Biochemist: The target is a bacterial GIY-YIG nuclease family protein: MEEWHLYLVRTRAGALYTGVAKDVDRRLVEHEASKGKGAKYLRSKGPFKLTYQARIGSRALALKVEAGVKRLSKQKKEELVAAKPKREALLKILAIQSSA

The starting antibody Fv, numbered sequentially along each chain, is: VH: EVQLVESGAEVKKPGASVKVSCKASGYTSTAYILTWVRQAPGQGLEWMGWILTSFKVRNYAQRLQGRVTMTTDTSTSTAYMELRSLRSDDTAVYYCARRGINVSPDDYNWPGPWGQGTLVTVSS VL: DIQMTQSPSSLSASVGDRVTITCRASQSIYYNLNWYQQKPGKAPKLLISAFNRLQSGVPSRFSGSGSGTDFTLTISSLQPDDFATYYCQQDFFTPYTFGQGTKLEIK

Predicted structure:
Amino acid sequence: MEEWHLYLVRTRAGALYTGVAKDVDRRLVEHEASKGKGAKYLRSKGPFKLTYQARIGSRALALKVEAGVKRLSKQKKEELVAAKPKREALLKILAIQSSA
Amino acid sequence: EVQLVESGAEVKKPGASVKVSCKASGYTSTAYILTWVRQAPGQGLEWMGWILTSFKVRNYAQRLQGRVTMTTDTSTSTAYMELRSLRSDDTAVYYCARRGINVSPDDYNWPGPWGQGTLVTVSS
Amino acid sequence: DIQMTQSPSSLSASVGDRVTITCRASQSIYYNLNWYQQKPGKAPKLLISAFNRLQSGVPSRFSGSGSGTDFTLTISSLQPDDFATYYCQQDFFTPYTFGQGTKLEIK
């Protein structure tokens, strides 16, 4: 079924951008394109390196995770990139309870 | 500069447990990733798992889940890896490796120092 | 799990030779590949992270290239200190799998 992923990309200048997508490869292509479909923040900041990706699940949970990651400091985001936690560890890091 | 010293070699019988220690010296950061990797004689490297101290989260290789526990003791700057229900194919050199966090962004993606390795021999 | 396949498994070379070692991932790991050097009885030593980023203190004769699934370690002019076993490792998907190794021998 549909599975949403959290991902982080590094810009040419070294900044980290957080996003969610069902198809991260397609989303990365959109970010690299000079036309229209990529995130406005990423315009002219390529090339992009995918540094972290985690399968999350539902869209609602993925949006919650995205918001949590975006609230982290730059240093804490770098910790995620270094550790590359799977879904369960990421949820614990963000203090997000999954329905179980 | 951080140095990691592991505990001495051990000989165990099948079914026993082993606990390898990894002591850090020269430390200046409280947040790090500690990784354990093992290498059977004449074989390649196998990632076992890590512990992320800043978030107090652990991740183990699935084939070792249930048999391995990784812990830290911040008061002694020592990490531990315990492997239970030992089998002969657990004979290996066990390495700890440390990765600093809360250093410059460029350092987050690079493994830090490694311990010298601990030989664990499992034989009947 | 991501399988990492190195080629060749071993090779013999002379001092001064240009050496290449390849590493192939079973699916895209983008740029998340590390190269390690290991000498007998010693712990692995990181040479290159993020496919082409030389670790501090690593000689410039070492270089890395590639992306996606195919990566190469190159030693431009082999030195006596370079005879060792080399491992690639992906660090994008847990478990962080290693290649099986490439043993580089004199002659």

Structural biologist: All structures and binding outcomes here are computed rather than measured.

Biochemist: What happens with heavy-chain Y108->D and light-chain D91->E?

Structural biologist: Predicted affinity is about unchanged, so the starting design remains the parent sequence. Heavy-chain Y108 in CDR-H3 has no stable contact, and aspartate only grazes target K49. In CDR-L3, light-chain D91 hydrogen-bonds through its backbone to target K84, which glutamate merely brushes. Backbone bonds gained nearby may offset this and some lost CDR-H2 packing.

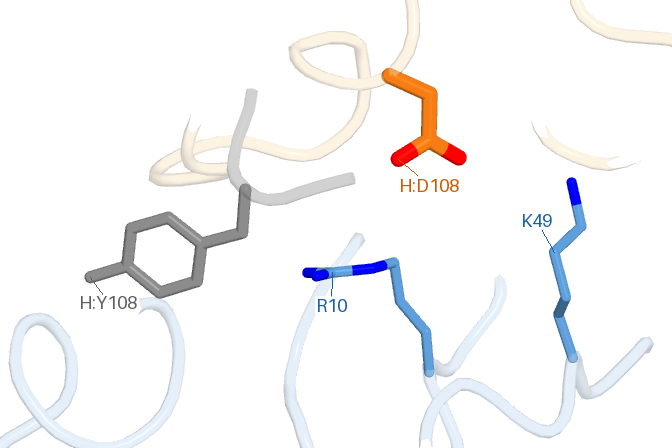
Heavy-chain Y108->D near target R10 and K49, with the old binder laid onto the new pose (old side chain gray, new orange, target residues blue). In every panel, a dashed line is a polar contact in that particular model; the text goes by what most predictions agree on, which may be fewer bonds.

Biochemist: And heavy-chain S54->N with Y108->R?

Structural biologist: That is a predicted loss. Heavy-chain S54 in CDR-H2 hydrogen-bonds to target E79, and the longer asparagine may not fit that geometry. The variant cannot be placed reliably, though, and the arginine could also be responsible.

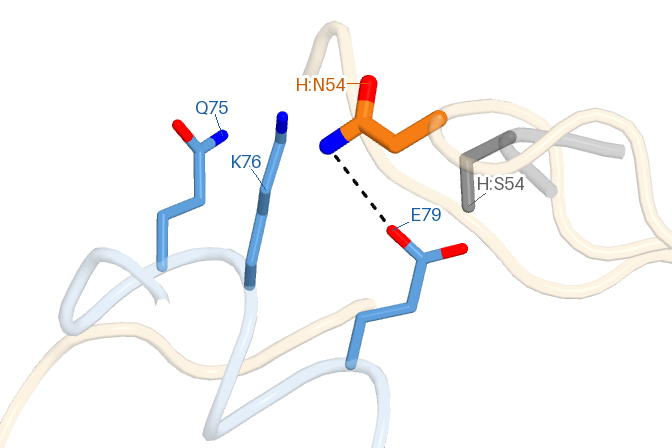
Heavy-chain S54->N beside target Q75, K76 and E79.

Biochemist: What about heavy-chain I33->L and L52->F?

Structural biologist: The modelled interface deteriorates. Heavy-chain I33 in CDR-H1 rests against target A82 and A83, and heavy-chain L52 in CDR-H2 against the same A83. No dependable pose emerges, but alanines let a partner approach their helix closely, perhaps leaving little room for different branching or a ring.

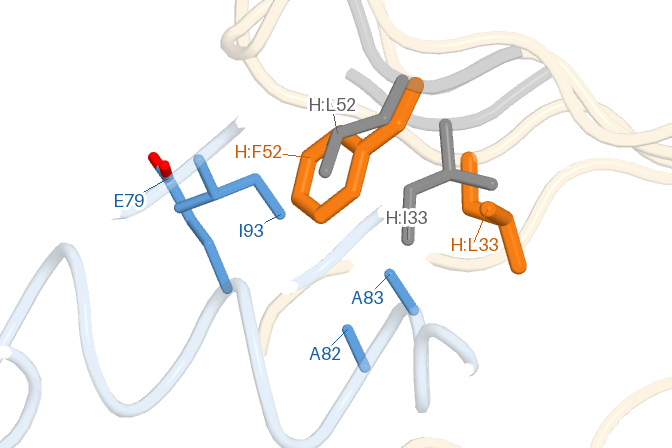
Heavy-chain I33->L and L52->F around target E79, A82 and A83.

Biochemist: How do heavy-chain F55->L and N109->M fare?

Structural biologist: They are inferior by the score, with an uncertain pose. Heavy-chain F55 in CDR-H2 lies against target K76, E79 and I93, and leucine may cover that patch less well than a flat ring. Heavy-chain N109 in CDR-H3 has no lasting contact to lose, though replacing it could alter the loop.

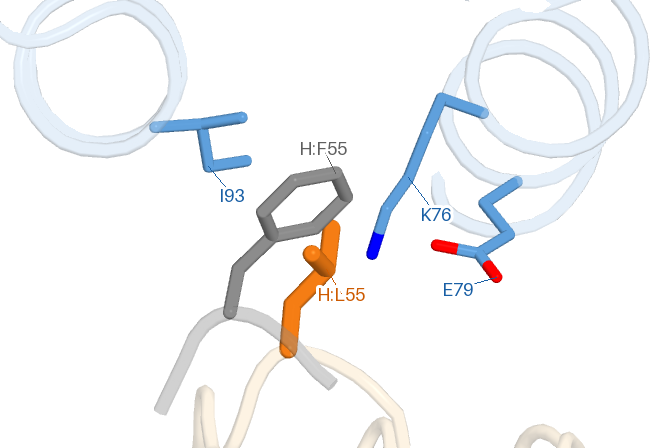
Heavy-chain F55->L among target K76, E79 and I93.

Biochemist: Take heavy-chain L52->Y with light-chain Y30->F, N32->K and F51->N.

Structural biologist: Predicted affinity decreases, and the new contacts are unresolved. In the parent's CDR-L1, light-chain Y30 hydrogen-bonds to target D25, and light-chain N32 to the backbone of target L50. Phenylalanine has no hydroxyl for the first bond, and lysine may be too long for the second. Heavy-chain position 52 again takes a ring, while light-chain F51 only skims target K49.

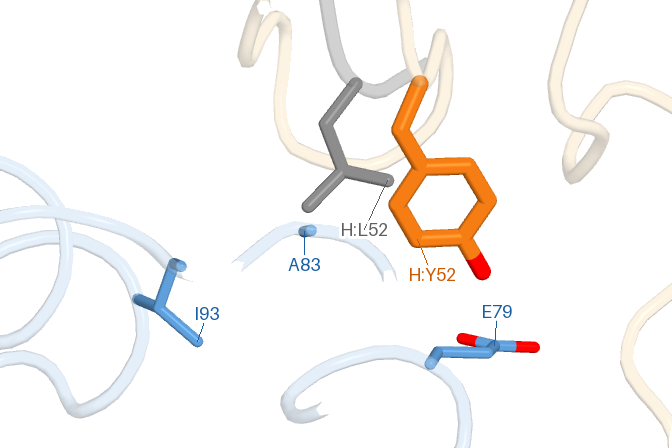
Heavy-chain L52->Y near target E79, A83 and I93.

Biochemist: What comes of heavy-chain F55->K, N102->H and Y108->R with light-chain Y31->F?

Structural biologist: A predicted loss, without a trustworthy pose. Lysine replaces the ring of heavy-chain F55 with a positive charge near target K76, a plausible penalty. Light-chain Y31 in CDR-L1, which leans on target K49, loses its hydroxyl. Neither CDR-H3 residue holds a steady contact beforehand.

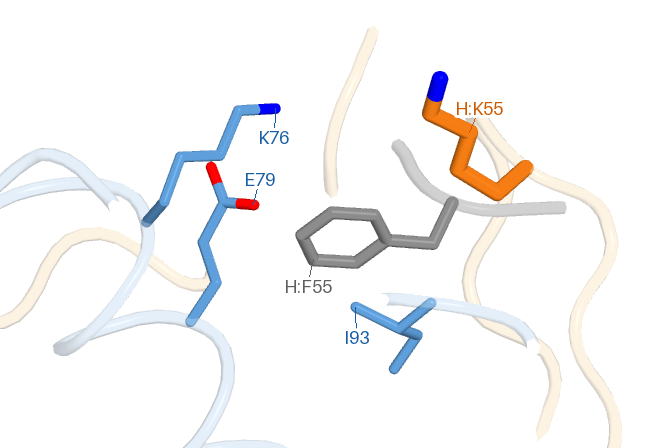
Heavy-chain F55->K laid onto the parent's pose, with target K76, E79 and I93.

Biochemist: And heavy-chain I33->F and Y108->N, plus light-chain N32->T and F92->Y?

Structural biologist: This round is probably inferior by the score, and its pose is unclear. Light-chain F92 in CDR-L3 covers target strand residues L50 through Q53, where an added hydroxyl might be awkward. Threonine might fall short of the target L50 backbone, and heavy-chain F33 might crowd target A82 and A83.

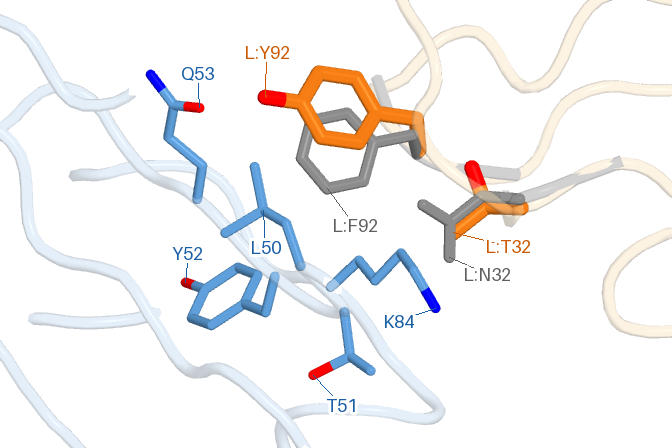
Light-chain F92->Y and N32->T laid onto the parent's pose, beside target L50 through Q53 and K84.

Biochemist: What if heavy-chain F55->L is paired with light-chain D91->N?

Structural biologist: The modelled interface deteriorates, leaving no reliable placement. Asparagine could in principle keep the backbone bond from light-chain D91 to target K84, but it removes a negative charge near that lysine. A second loss with heavy-chain L55 casts suspicion on the leucine without isolating it.

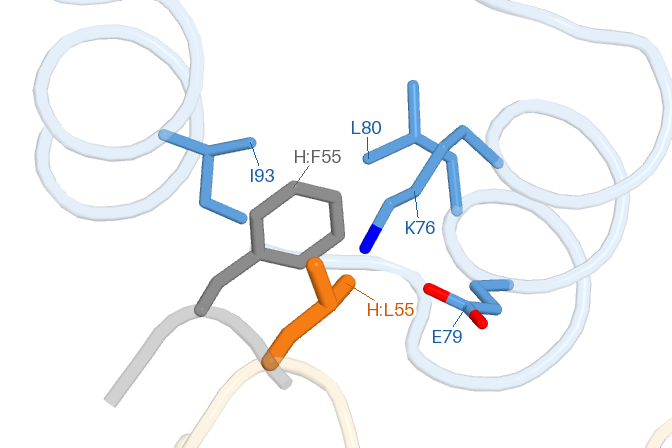
Heavy-chain F55->L with target K76, E79, L80 and I93.

Biochemist: How about heavy-chain D106->P and light-chain F51->A?

Structural biologist: Predicted affinity increases, and this becomes the parent sequence. Heavy-chain D106 has no stable contact, and proline just reaches target A13 and G14. In CDR-L2, alanine gives up the faint touch of light-chain F51 on target K49. Elsewhere, light-chain T94 gains a backbone bond to target K86, while heavy-chain F55 leaves target E79. These shifts explain little, though proline may stiffen CDR-H3 usefully.

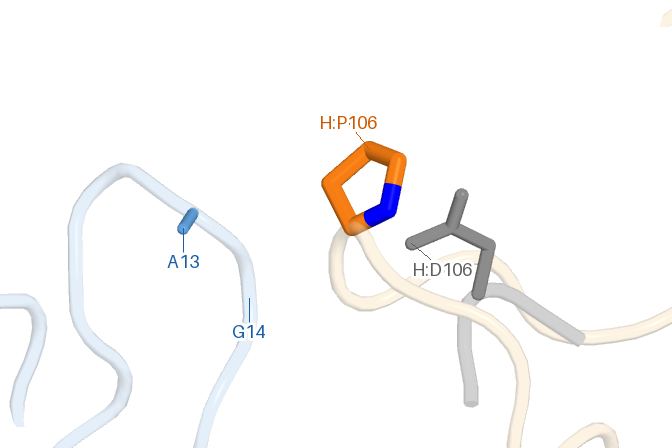
Heavy-chain D106->P near target A13 and G14, with the old binder laid onto the new pose.

Biochemist: What do heavy-chain F55->H and P105->L do?

Structural biologist: They bring a large predicted loss and an unsettled pose. Histidine is smaller and more polar than heavy-chain F55, so it may suit target I93 and the hydrocarbon stem of target K76 poorly. Heavy-chain P105 hardly meets target A13, but removing it could loosen CDR-H3.

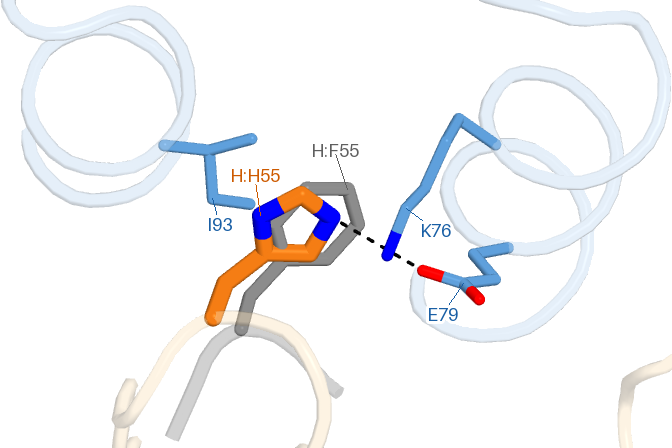
Heavy-chain F55->H beside target K76, E79 and I93.

Biochemist: Consider heavy-chain L52->F and F55->P with light-chain Y31->T and T94->V.

Structural biologist: This is far inferior by the score, and no pose is convincing. The CDR-H2 mutations add bulk by target A83 and remove the ring from target K76 and I93. Threonine shortens the side chain resting on target K49. In CDR-L3, valine lacks the hydroxyl with which light-chain T94 bonds to target K86. Their shares cannot be separated.

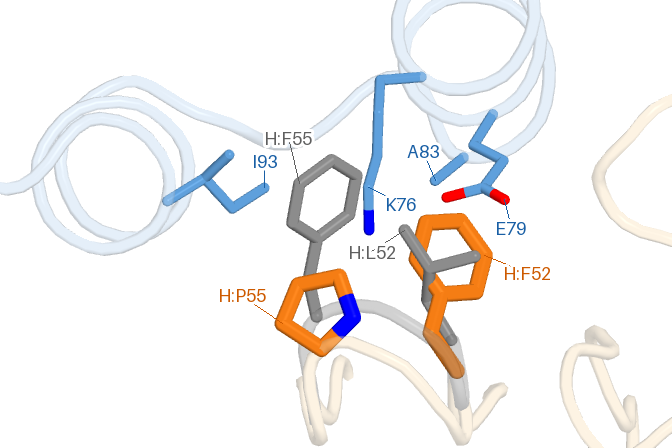
Heavy-chain L52->F and F55->P laid onto the parent's pose, with target K76, E79, A83 and I93.

Biochemist: And light-chain N32->H with T94->L?

Structural biologist: The modelled interface improves, and both mutations are carried forward. Histidine keeps the asparagine's bond to the target L50 backbone and adds packing against target T51 and K84, although light-chain F92 loses touch with target T51. Leucine gives up threonine's side-chain bond to target K86, keeps the backbone bond, and nestles against target P85 and K86. That hydroxyl therefore looks dispensable, and added packing may explain the gain.

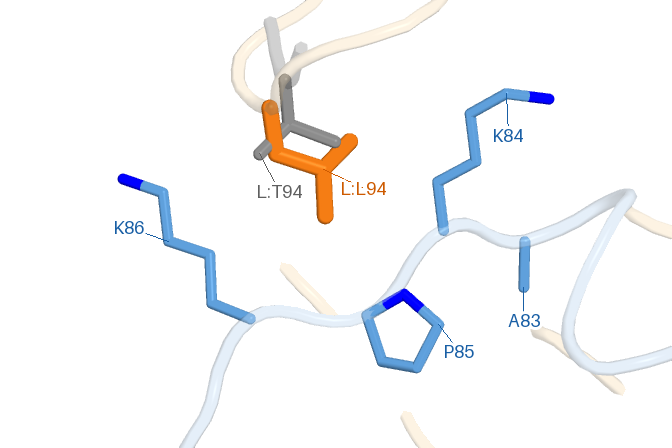
Light-chain T94->L against the target stretch from A83 to K86.

Biochemist: What about heavy-chain F55->E and Y108->W with light-chain F92->L and Y96->I?

Structural biologist: Predicted affinity decreases sharply, with no credible pose. Glutamate puts a charge by hydrophobic target I93 and acidic target E79. CDR-L3 loses two rings: light-chain F92, which contacts target L50, Y52, Q53 and K84, and light-chain Y96, which bonds to the backbone of target A82 and A83. The branched replacements may fit poorly, and the tryptophan's role is unknown.

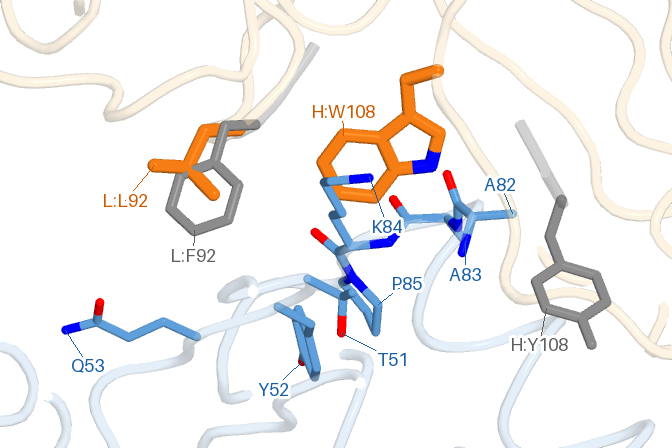
Light-chain F92->L and heavy-chain Y108->W laid onto the parent's pose, with target T51 through Q53 and A82 through P85.

Biochemist: How does light-chain Y30->F with Y31->K turn out?

Structural biologist: It is a large predicted loss. The variant's placement is doubtful, but phenylalanine cannot make the light-chain Y30 hydrogen bond to target D25. Lysine also swaps a ring resting on target K49 for a like charge, so repulsion may contribute.

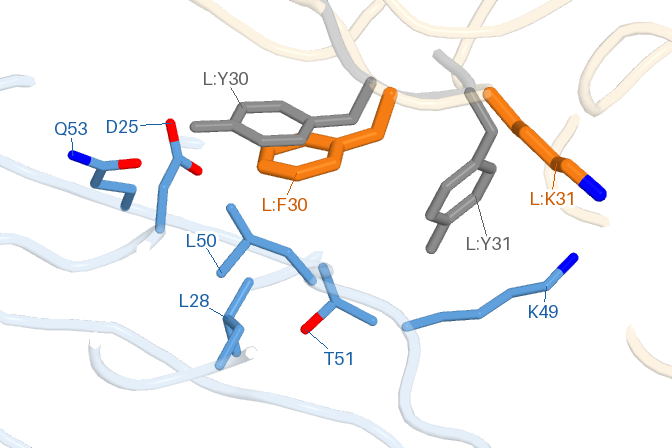
Light-chain Y30->F and Y31->K laid onto the parent's pose, near target D25, K49 and L50.

Biochemist: Take heavy-chain A31->N, V103->D and P106->E with light-chain Y30->S.

Structural biologist: The modelled interface deteriorates badly, and the new contacts cannot be read. Heavy-chain V103 in CDR-H3 sits against target Q75 and E78, where aspartate risks repulsion. Serine probably cannot match the reach of light-chain Y30 to target D25 and L50. Heavy-chain A31 and P106 make only glancing contacts, though the latter may shape its loop.

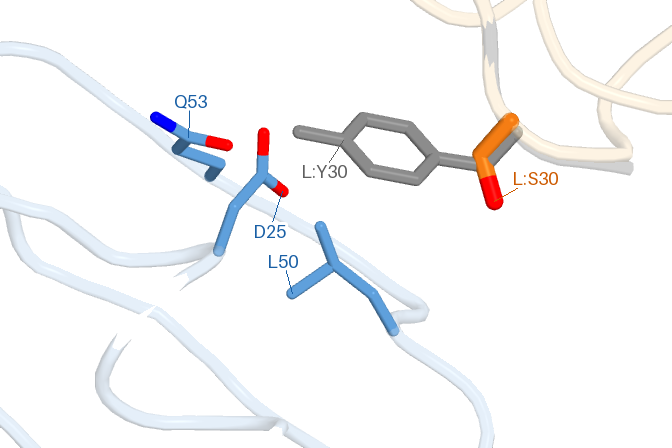
Light-chain Y30->S laid onto the parent's pose, with target D25, L50 and Q53.

Biochemist: And heavy-chain K56->D and W110->I with light-chain F92->M and Y96->F?

Structural biologist: They give a large predicted gain and define the new parent sequence. Methionine keeps only target L50 and Y52 from the light-chain F92 contacts. Light-chain F96 trades tyrosine's bonds to the target backbone for packing on target K84. In CDR-H2, heavy-chain K56 has no steady partner, whereas aspartate grazes target K92, possibly a better charge match. Heavy-chain position 110 in CDR-H3 stays out of contact.

Elsewhere, heavy-chain V103 gains packing and a backbone bond with target K74, while light-chain L94 loses its bond to target K86. The binder may settle differently, but no single mutation can take the credit.

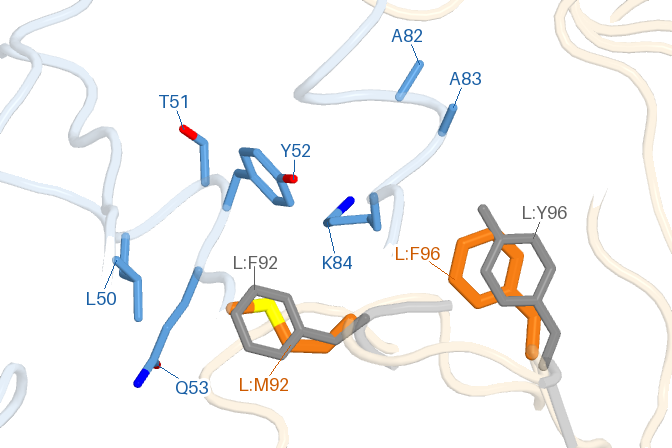
Light-chain F92->M and Y96->F with target L50, Y52, A82, A83 and K84.

Biochemist: What happens with heavy-chain V57->W and I101->Y plus light-chain Y30->Q and Y31->M?

Structural biologist: The result is far inferior by the score, so the parent stays. In CDR-H2, tryptophan keeps valine's contact with target I93 but exchanges target K92 for P85 and A89. In CDR-H3, tyrosine keeps isoleucine's contacts with target E78 and E79, loses A82, and bonds to the Q75 backbone. Light-chain Q30 still bonds to target D25, but light-chain M31 lets go of target K49.

Heavy-chain W50 and V103 also lose their bonds to target A83 and K74, respectively, suggesting that the added bulk displaces neighbouring contacts.

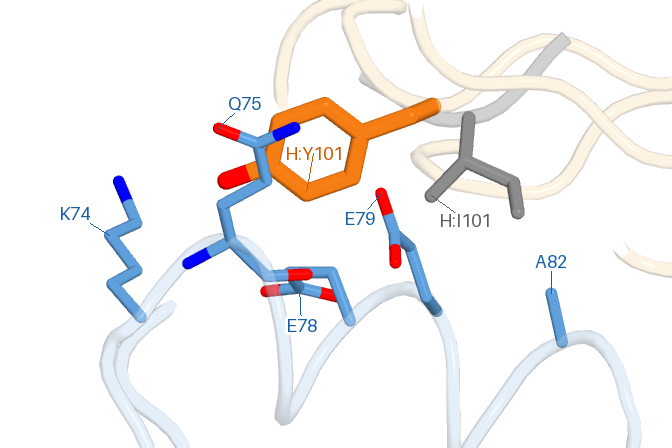
Heavy-chain I101->Y among target K74, Q75, E78, E79 and A82.

Biochemist: Which design is best overall?

Structural biologist: The one carrying heavy-chain K56->D, D106->P and W110->I with light-chain N32->H, F51->A, F92->M, T94->L and Y96->F. It is far superior to the start by the score, with a confidently modelled interface: VH: EVQLVESGAEVKKPGASVKVSCKASGYTSTAYILTWVRQAPGQGLEWMGWILTSFDVRNYAQRLQGRVTMTTDTSTSTAYMELRSLRSDDTAVYYCARRGINVSPPDYNIPGPWGQGTLVTVSS VL: DIQMTQSPSSLSASVGDRVTITCRASQSIYYHLNWYQQKPGKAPKLLISAANRLQSGVPSRFSGSGSGTDFTLTISSLQPDDFATYYCQQDMFLPFTFGQGTKLEIK

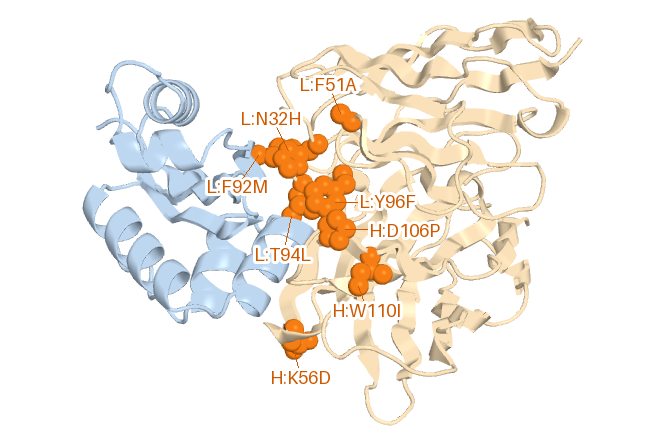
The final complex, target pale blue and binder pale orange, with side chains that differ from the start as orange spheres.

Biochemist: What does this target want from a binder?

Structural biologist: The predictions favor close hydrophobic packing along the target helix bearing E78 to A83. Heavy-chain I33, W50, L52, I101 and V103 supply it, while heavy-chain F55 and V57 cover target I93. Heavy-chain S54 offers a small hydrogen-bond donor to target E79.

On the light chain, they favor Y30 bonding to target D25, Y31 against target K49, and H32 bonding to the target L50 backbone. Flexible, nonpolar light-chain M92 suits target L50 and Y52. The target's K84 to K86 loop takes hydrophobic light-chain L94 and F96, plus a backbone bond from light-chain D91.

They disfavor replacing heavy-chain F55 or light-chain Y30 and Y31, adding rings at heavy-chain positions 33, 52, 57 or 101, and placing like charges together. Every round combines mutations, so these preferences remain inferences.